Designing a small binder for a strand edge flanked by helices

An exposed β-strand edge poses a two-part chemical problem: its backbone needs hydrogen-bond partners, while the greasy helix faces on either side need side chains of matching shape. The site here belongs to a putative D-arabinitol 2-dehydrogenase from Sordariomycetes, possibly just one domain of it, and the binder is a 90-residue miniprotein.

Target: MASLRRPECSKSALPVYNSSKAAVIQLARNLAMEWSPIREDGTGGIRVNCISPGHILTPMVLKNFEEDPGLREKWEAANMMGRLAETSEFKGAALFLLSSASSFMTGNNLIIDGGHTSW

Starting binder: SLEDAVDAFFDTLLDSGVSSVDVAPVIEEMLRAHRAGDFARLRELARRYPSAFFVDEDDDPDRPDTLRFGFAVIDDDGKLVIFTFTVDNQ

This is the structural model for those sequences.
Amino acid sequence: MASLRRPECSKSALPVYNSSKAAVIQLARNLAMEWSPIREDGTGGIRVNCISPGHILTPMVLKNFEEDPGLREKWEAANMMGRLAETSEFKGAALFLLSSASSFMTGNNLIIDGGHTSW
Amino acid sequence: SLEDAVDAFFDTLLDSGVSSVDVAPVIEEMLRAHRAGDFARLRELARRYPSAFFVDEDDDPDRPDTLRFGFAVIDDDGKLVIFTFTVDNQ
Repeated sequence: MASLRRPECSKSALPVYNSSKAAVIQLARNLAMEWSPIREDGTGGIRVNCISPGHILTPMVLKNFEEDPGLREKWEAANMMGRLAETSEFKGAALFLLSSASSFMTGNNLIIDGGHTSW
Repeated sequence: SLEDAVDAFFDTLLDSGVSSVDVAPVIEEMLRAHRAGDFARLRELARRYPSAFFVDEDDDPDRPDTLRFGFAVIDDDGKLVIFTFTVDNQ
């Protein structure tokens, strides 16, 4: 318990986004600012959101695990849930964001990463 | 259907080997096509770019204000981000 709360390791893992990821998420915000308002000509009214998955267990990732022993354990341990995602685990979020169930969401980044960025 | 389009997108997304692409021009072209009411162009763009999809469930040619599409991006670290663009039915 006490050893798992080492601030340096926890704080080093807390910066969720490098500059390129932060730029992509900011693009979603900029597009939301541009396109969410309804204009006088009837254009706009477009909600813009994004999903940021954690590591996904894909065939290419499985191949990398074969070539780098210990990498799978390292990636799994970085998540609170102790496992990697499967592709199917993001379909519900996409359905939610593409439906009226999310009618007041725009400019949002929905993080789905097994707790990777939250501890 | 929306569910079918999303299922198809996720079933092929990581198999297609989506690579880095400058997404701003593609997104801008899709938004321009929407502004023009050119849903044929939107469907063409979705077919051309494996990292994109367009959902035309409930699409009515006489109601061009309905739009649902998504777009996958790989950042510089190889991590996936998925954009969604939605015009809700009025």

The structures are predicted, and every effect on binding is a computed judgment of the modelled interface, with nothing measured.

The binder's third strand pairs with target R47, N49 and I51. Its first helix lies along target K91 and L95, and its second reaches target L31 and W35. Each mutant is built on and compared with the reference, the best design so far. Replacements are always in the binder.

The first mutant is E3→Y/L14→I/D15→I/I82→V. E3 touches target L95, L14 meets target I56 and T58, D15 has no steady partner, and I82 bonds to target I51 through its backbone. This set is expected to hurt. V82 keeps the bond, but I14 moves to target P59 and T87, and the second helix loses target L31 and I46. The shift in placement may be the cost.

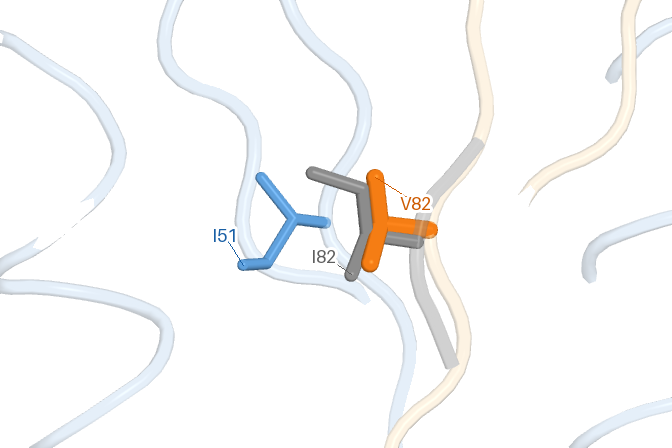
I82→V beside target I51, with the old side chain gray, the new one orange and target residues blue. Each close-up shows one of several predicted models, with close polar atoms joined by dashes; the text goes by what most predictions agree on, which may be fewer bonds.

In L2→F/V6→I/D76→N/F85→Y, the old L2 and V6 share target L95, D76 skims target S20, and F85 rests on target L31, I46 and V48. It is expected to hurt badly. No reliable placement emerges, so crowding by the larger side chains is only a guess.

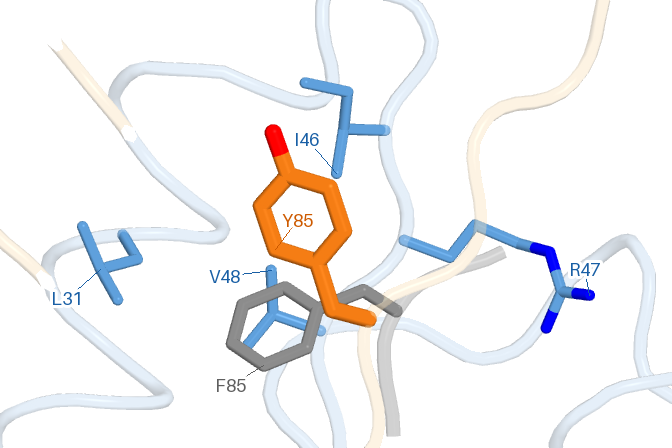
F85→Y with target L31, I46, R47 and V48.

I27→E/L31→F/D75→M/L80→I alters residues that touch target L31, W35, K21 and P53, respectively. The change is expected to hurt. M75 and I80 keep their partners, but F31 now meets target L4, which E27 only brushes. The second helix has left its hydrophobic patch, perhaps because of the added charge and bulk.

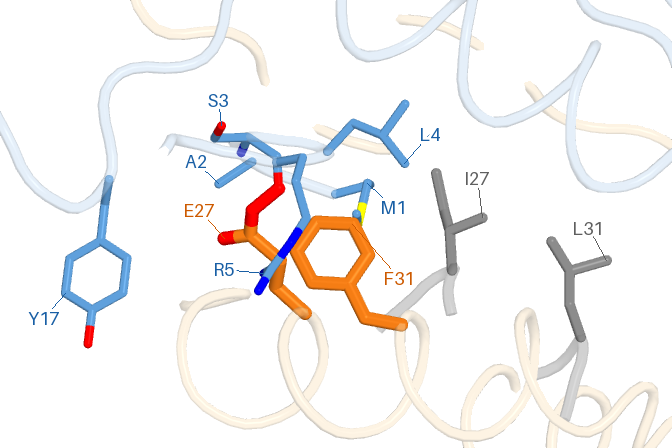
L31→F/I27→E near target L4 and Y17, with the old binder laid onto the new pose.

With L2→E/V6→R/V73→A/D75→P, the contacts at stake are L2 and V6 on target L95, V73 lightly on target V24, and D75 on target K21. This is expected to hurt severely, and the model finds no convincing complex. Charges on a greasy helix face and proline in a strand are both plausible causes.

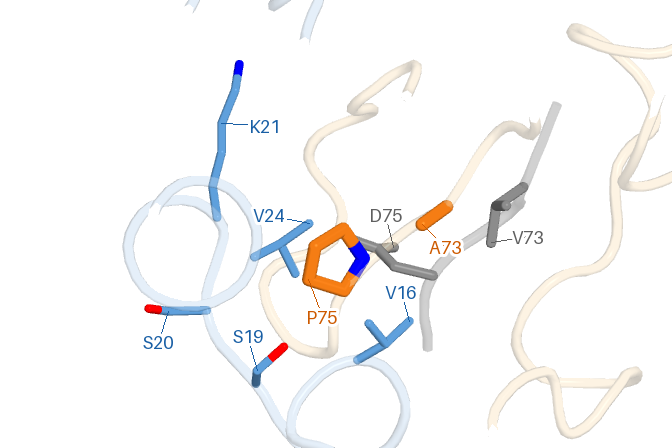
D75→P/V73→A near target S20, K21 and V24.

E3→Y/D7→W/F53→L/L80→V replaces residues on target L95, K91, L98 and P53, in that order. The combination is expected to hurt a great deal. The binder's position becomes uncertain; tryptophan cannot reproduce the D7 salt bridge, though the other replacements may matter too.

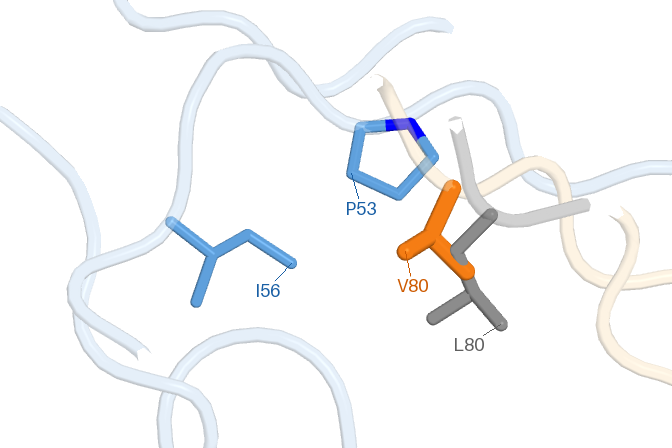
L80→V beside target P53 and I56.

Next is V6→A/D75→G/L80→E/D88→R. V6 sits against target K91 and L95, D75 against target K21 and L80 against target P53, while D88 forms a salt bridge with target R47. It is expected to hurt heavily. A6 retains only L95, G75 loses its partner, E80 hardly reaches P53, and R88 gives up the bridge. Binder D11 also loses target K91, so the damage probably accumulates across the site.

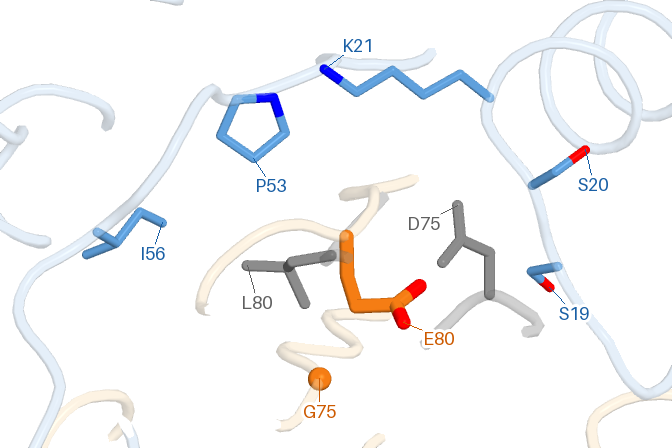
L80→E/D75→G near target K21, P53 and I56.

V81→S/T84→V/F85→V/D88→P reworks the pairing strand, where V81 touches target V24 and C50, T84 target L97 and L98, F85 target L31, I46 and V48, and D88 target R47. Little change is expected. S81 makes only glancing contacts and V85 keeps just V48, but V84 adds packing on target N49, and P88 finds target G45 and I46. Gains may offset losses, and the R47 salt bridge appears dispensable here.

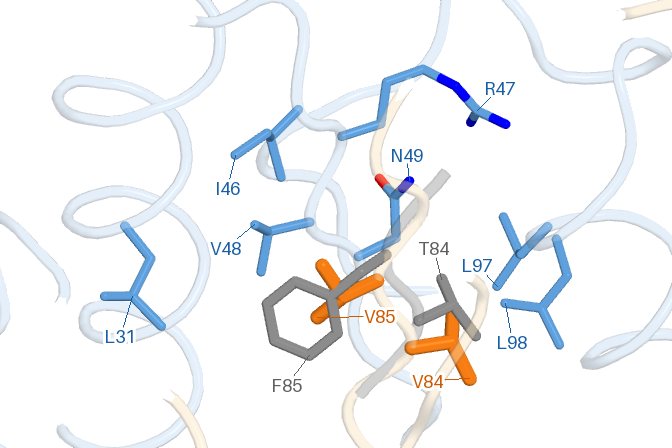
T84→V/F85→V with target V48, N49, L97 and L98.

In V6→E/D77→H/L80→Y/T86→D, V6 starts on target K91 and L95, D77 has no steady partner, and L80 lies on target P53. T86 pairs with target R47, touches target L98 and hydrogen-bonds to the backbone of target L97. The mutant is expected to hurt sharply. There is no trustworthy structure to read, but carboxylates at 6 and 86 would be costly to bury against leucines.

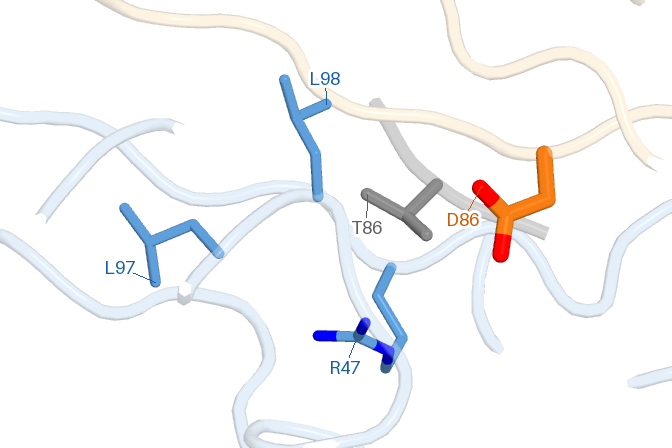
T86→D near target R47, L97 and L98, with the mutant laid onto the earlier design's pose.

L14→F/K79→E/V81→T/T86→V changes L14 on target I56 and T58, K79 on target K21, V81 on target V24 and C50, and T86 beside target R47, L97 and L98. This is expected to help, and it becomes the reference. F14 adds target T87, while T81 keeps its packing and hydrogen-bonds to K21. E79 scarcely touches K21 but removes a like charge from its neighborhood. V86 gives up the L97 bond and keeps the strand pairing. Better polar matching around K21 is a reasonable explanation, though no replacement is isolated.

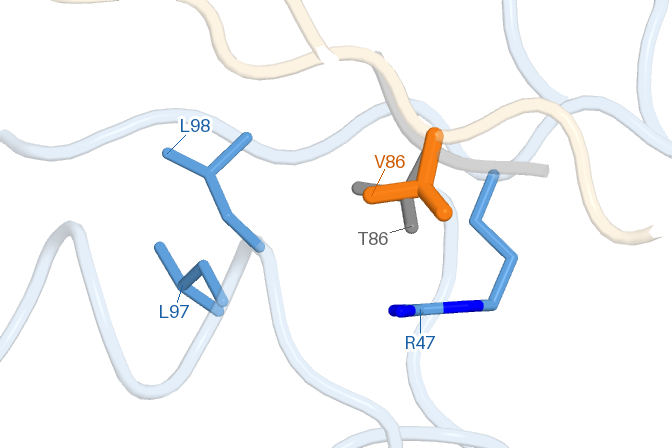
T86→V with target R47, L97 and L98.

On that background comes E3→R/I27→A/L31→I/R41→E. E3 touches target L95, L31 rests on target W35, I27 just grazes that ring, and R41 has no steady partner. These replacements are expected to help, and all are carried into the new reference. R3 keeps L95, A27 and binder E28 settle on W35, and I31 spans W35 and target I46. Binder V6 also gains target A94. A smaller residue at 27 may let the second helix seat more closely.

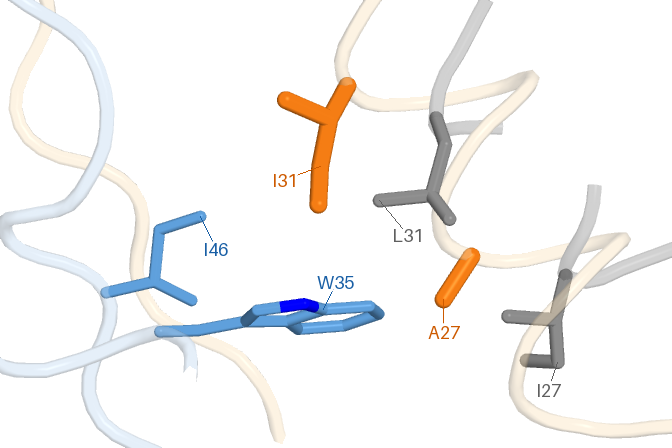
L31→I/I27→A with target W35 and I46, the old binder laid onto the new pose.

F53→Y/I82→L/T84→L/F85→I involves F53 on target L98, I82 paired with target I51, T84 on target L97 and L98, and F85 on target L31, W35 and V48. It is expected to make little difference, so the reference stays. L82 and L84 both pack on I51, and L84 reaches target A94. However, Y53 loses its partner, I85 keeps only V48, and the salt bridge from binder D11 goes. It looks like an even trade.

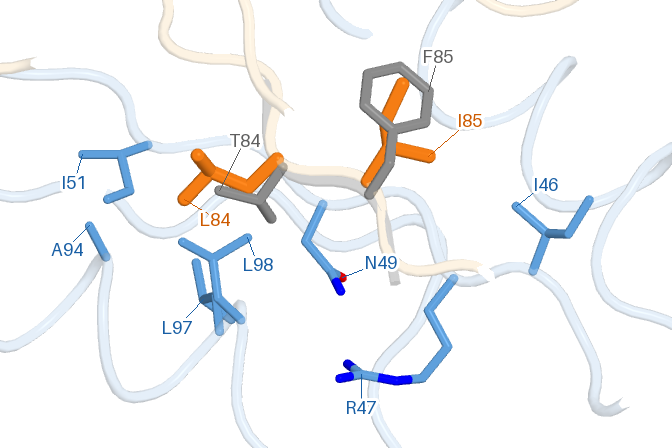
T84→L/F85→I near target I51, A94, L97 and L98.

In G17→P/F53→G/I74→V/D88→R, neither G17 nor I74 has a steady partner, F53 touches target L98, and D88 now bonds to the backbone of target G45. The result is expected to hurt considerably. None of the new residues holds a contact, and both binder helices lose some packing as the binder shifts. Glycine may loosen the binder's sheet, while arginine brings positive charge near target R47.

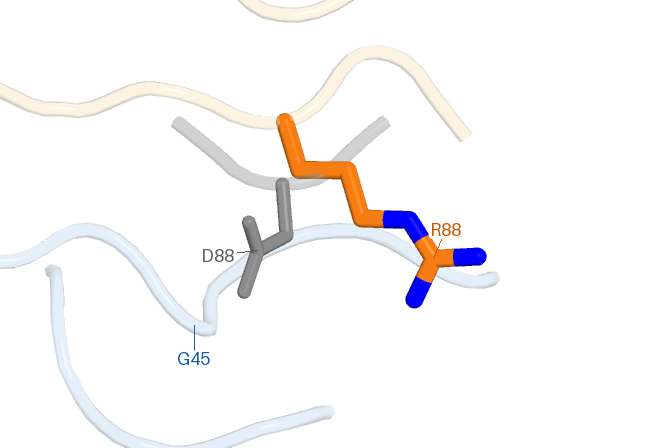
D88→R beside target G45.

F14→G/A24→V/A46→N/F83→M takes F14 from target I56, T58 and T87, and F83 from target V24, L27 and A28. A24 skims target L31 and W35, and A46 has no steady partner. Predicted binding is about unchanged. G14 loses its contacts, but binder V24 packs on target L31, and M83 fits against target A28, V48 and C50. Either these compensate or the ring at 14 contributes little.

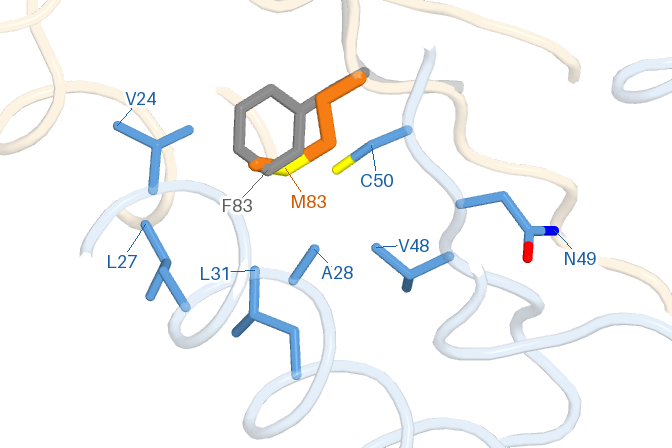
F83→M among target V24, L27, A28, V48 and C50.

F53→A/R68→W/F83→M/F85→L changes F53 and R68, both on target L98, along with F83 on target V24, L27 and A28 and F85 on target L31, W35 and V48. It is expected to hurt. A53 loses L98, W68 touches it without arginine's hydrogen bond to its backbone, and L85 loses L31. Since M83 is tolerated in the previous mutant, suspicion leans toward the other replacements.

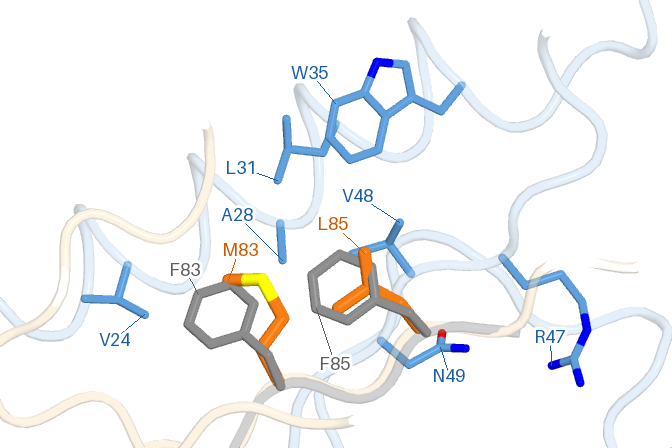
F83→M/F85→L near target A28, L31, W35 and V48.

Then comes I31→A/T81→E/F85→I/V86→T. I31 bridges target W35 and I46, T81 hydrogen-bonds to target K21, F85 covers target L31, W35 and V48, and V86 lies on target R47 and L98. The set is expected to hurt substantially. E81 gains a salt bridge with K21 and T86 recovers its bond to target L97, yet A31 loses I46, and binder A27 and E28 leave W35. The new polar bonds apparently cannot pay for unseating the second helix.

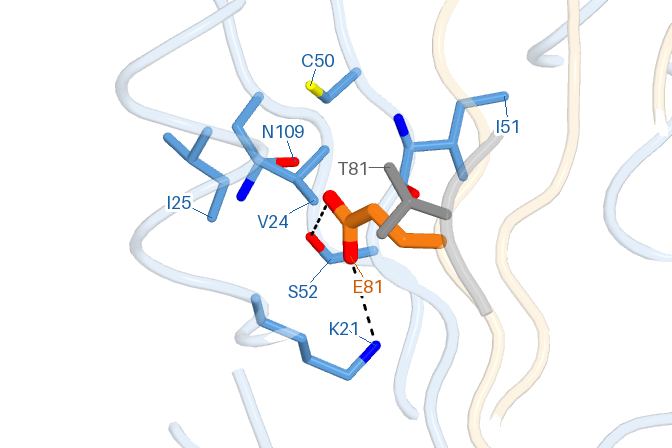
T81→E with target K21, V24 and S52.

F10→P/I31→V/V73→L/F85→M targets F10, which lies across target T87, F90, K91 and A94, together with I31 on target W35 and I46, V73 near target V24, and F85 on target L31, W35 and V48. This one is expected to hurt. L73 packs on V24, but P10 holds nothing, V31 loses W35, M85 loses L31, and the salt bridge from binder D7 disappears. Proline probably distorts the helix as well as removing the ring.

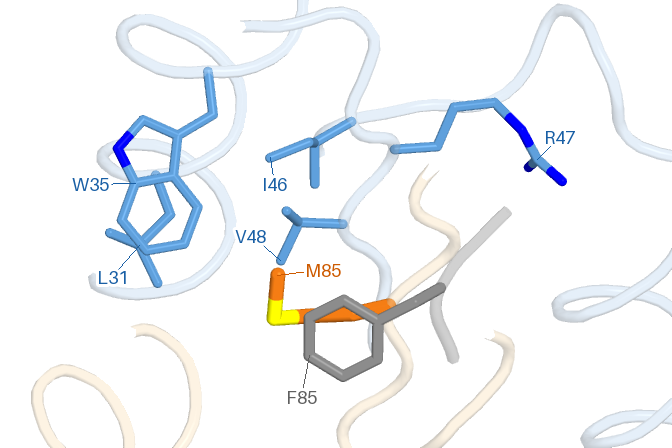
F85→M with target L31, W35 and V48.

In R3→F/F10→M/I82→E/F85→E, R3 starts on target L95, F10 on target F90 and its neighbors, I82 opposite target I51, and F85 on the target patch around V48. It is expected to hurt greatly, leaving no dependable binding mode. Glutamates facing hydrophobic surface are the likeliest cause, although M10 may contribute.

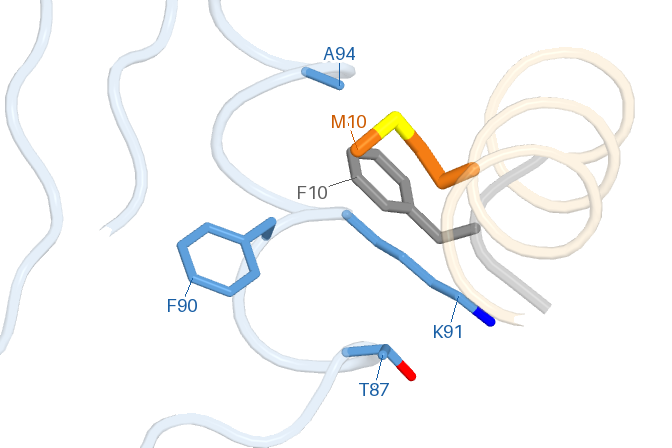
F10→M near target T87, F90, K91 and A94.

L2→R/E79→F/V86→I/Q90→E replaces L2 on target L95, L98 and S99 and V86 on target R47 and L98, plus E79 and Q90, which only brush target K21 and G42. The change is expected to hurt. F79 packs on K21 and I86 keeps valine's contacts, but R2 retains only L95, and binder T84 loses a hydrogen bond to target N49. Losing leucine from the hydrophobic patch is a plausible reason.

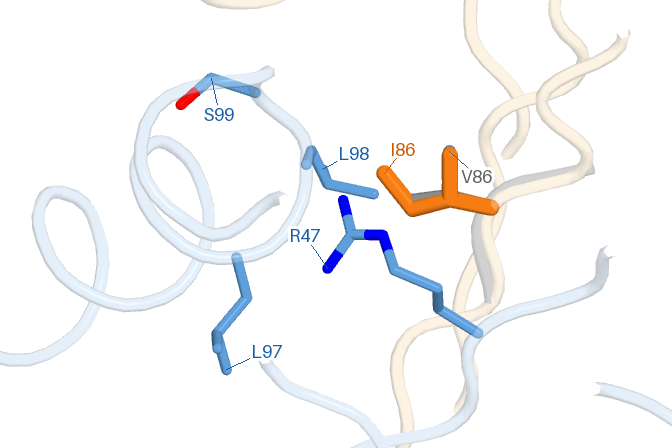
V86→I with target R47, L97, L98 and S99.

The best design overall carries E3→R/L14→F/I27→A/L31→I/R41→E/K79→E/V81→T/T86→V. Its interface is confidently modelled, and it is predicted to bind far better than the start.

Final binder: SLRDAVDAFFDTLFDSGVSSVDVAPVAEEMIRAHRAGDFAELRELARRYPSAFFVDEDDDPDRPDTLRFGFAVIDDDGELTIFTFVVDNQ

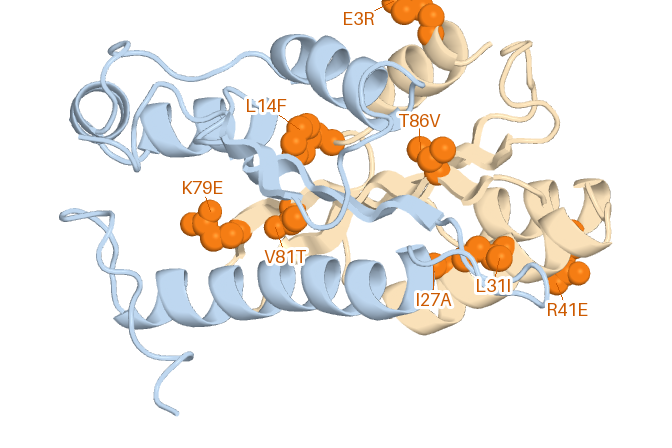
The whole final complex, target pale blue and binder pale orange, with side chains that differ from the start as orange spheres.

The predictions favor a binder whose strand pairs with target R47, N49 and I51 through positions 86, 84 and 82, with uncharged side chains there. Positions 83 and 85 suit hydrophobic residues facing the target's helix around A28 and L31; phenylalanine serves at both, though some alternatives are tolerated. Near target K21, the favored arrangement is threonine at 81 with L80 on target P53.

On the first helix, the predictions favor L2, V6 and F10 against the target surface from F90 to L98, with D7 and D11 meeting target K91. On the second, they favor small A27 and branched I31 against target W35. Binder F53 and R68 complete the cover of target L98. Because replacements come in groups, these preferences remain inferences, but the patterns to avoid are charges on hydrophobic patches, proline within the contacting helix, very small residues at 53, and new polar bonds bought at the expense of packing.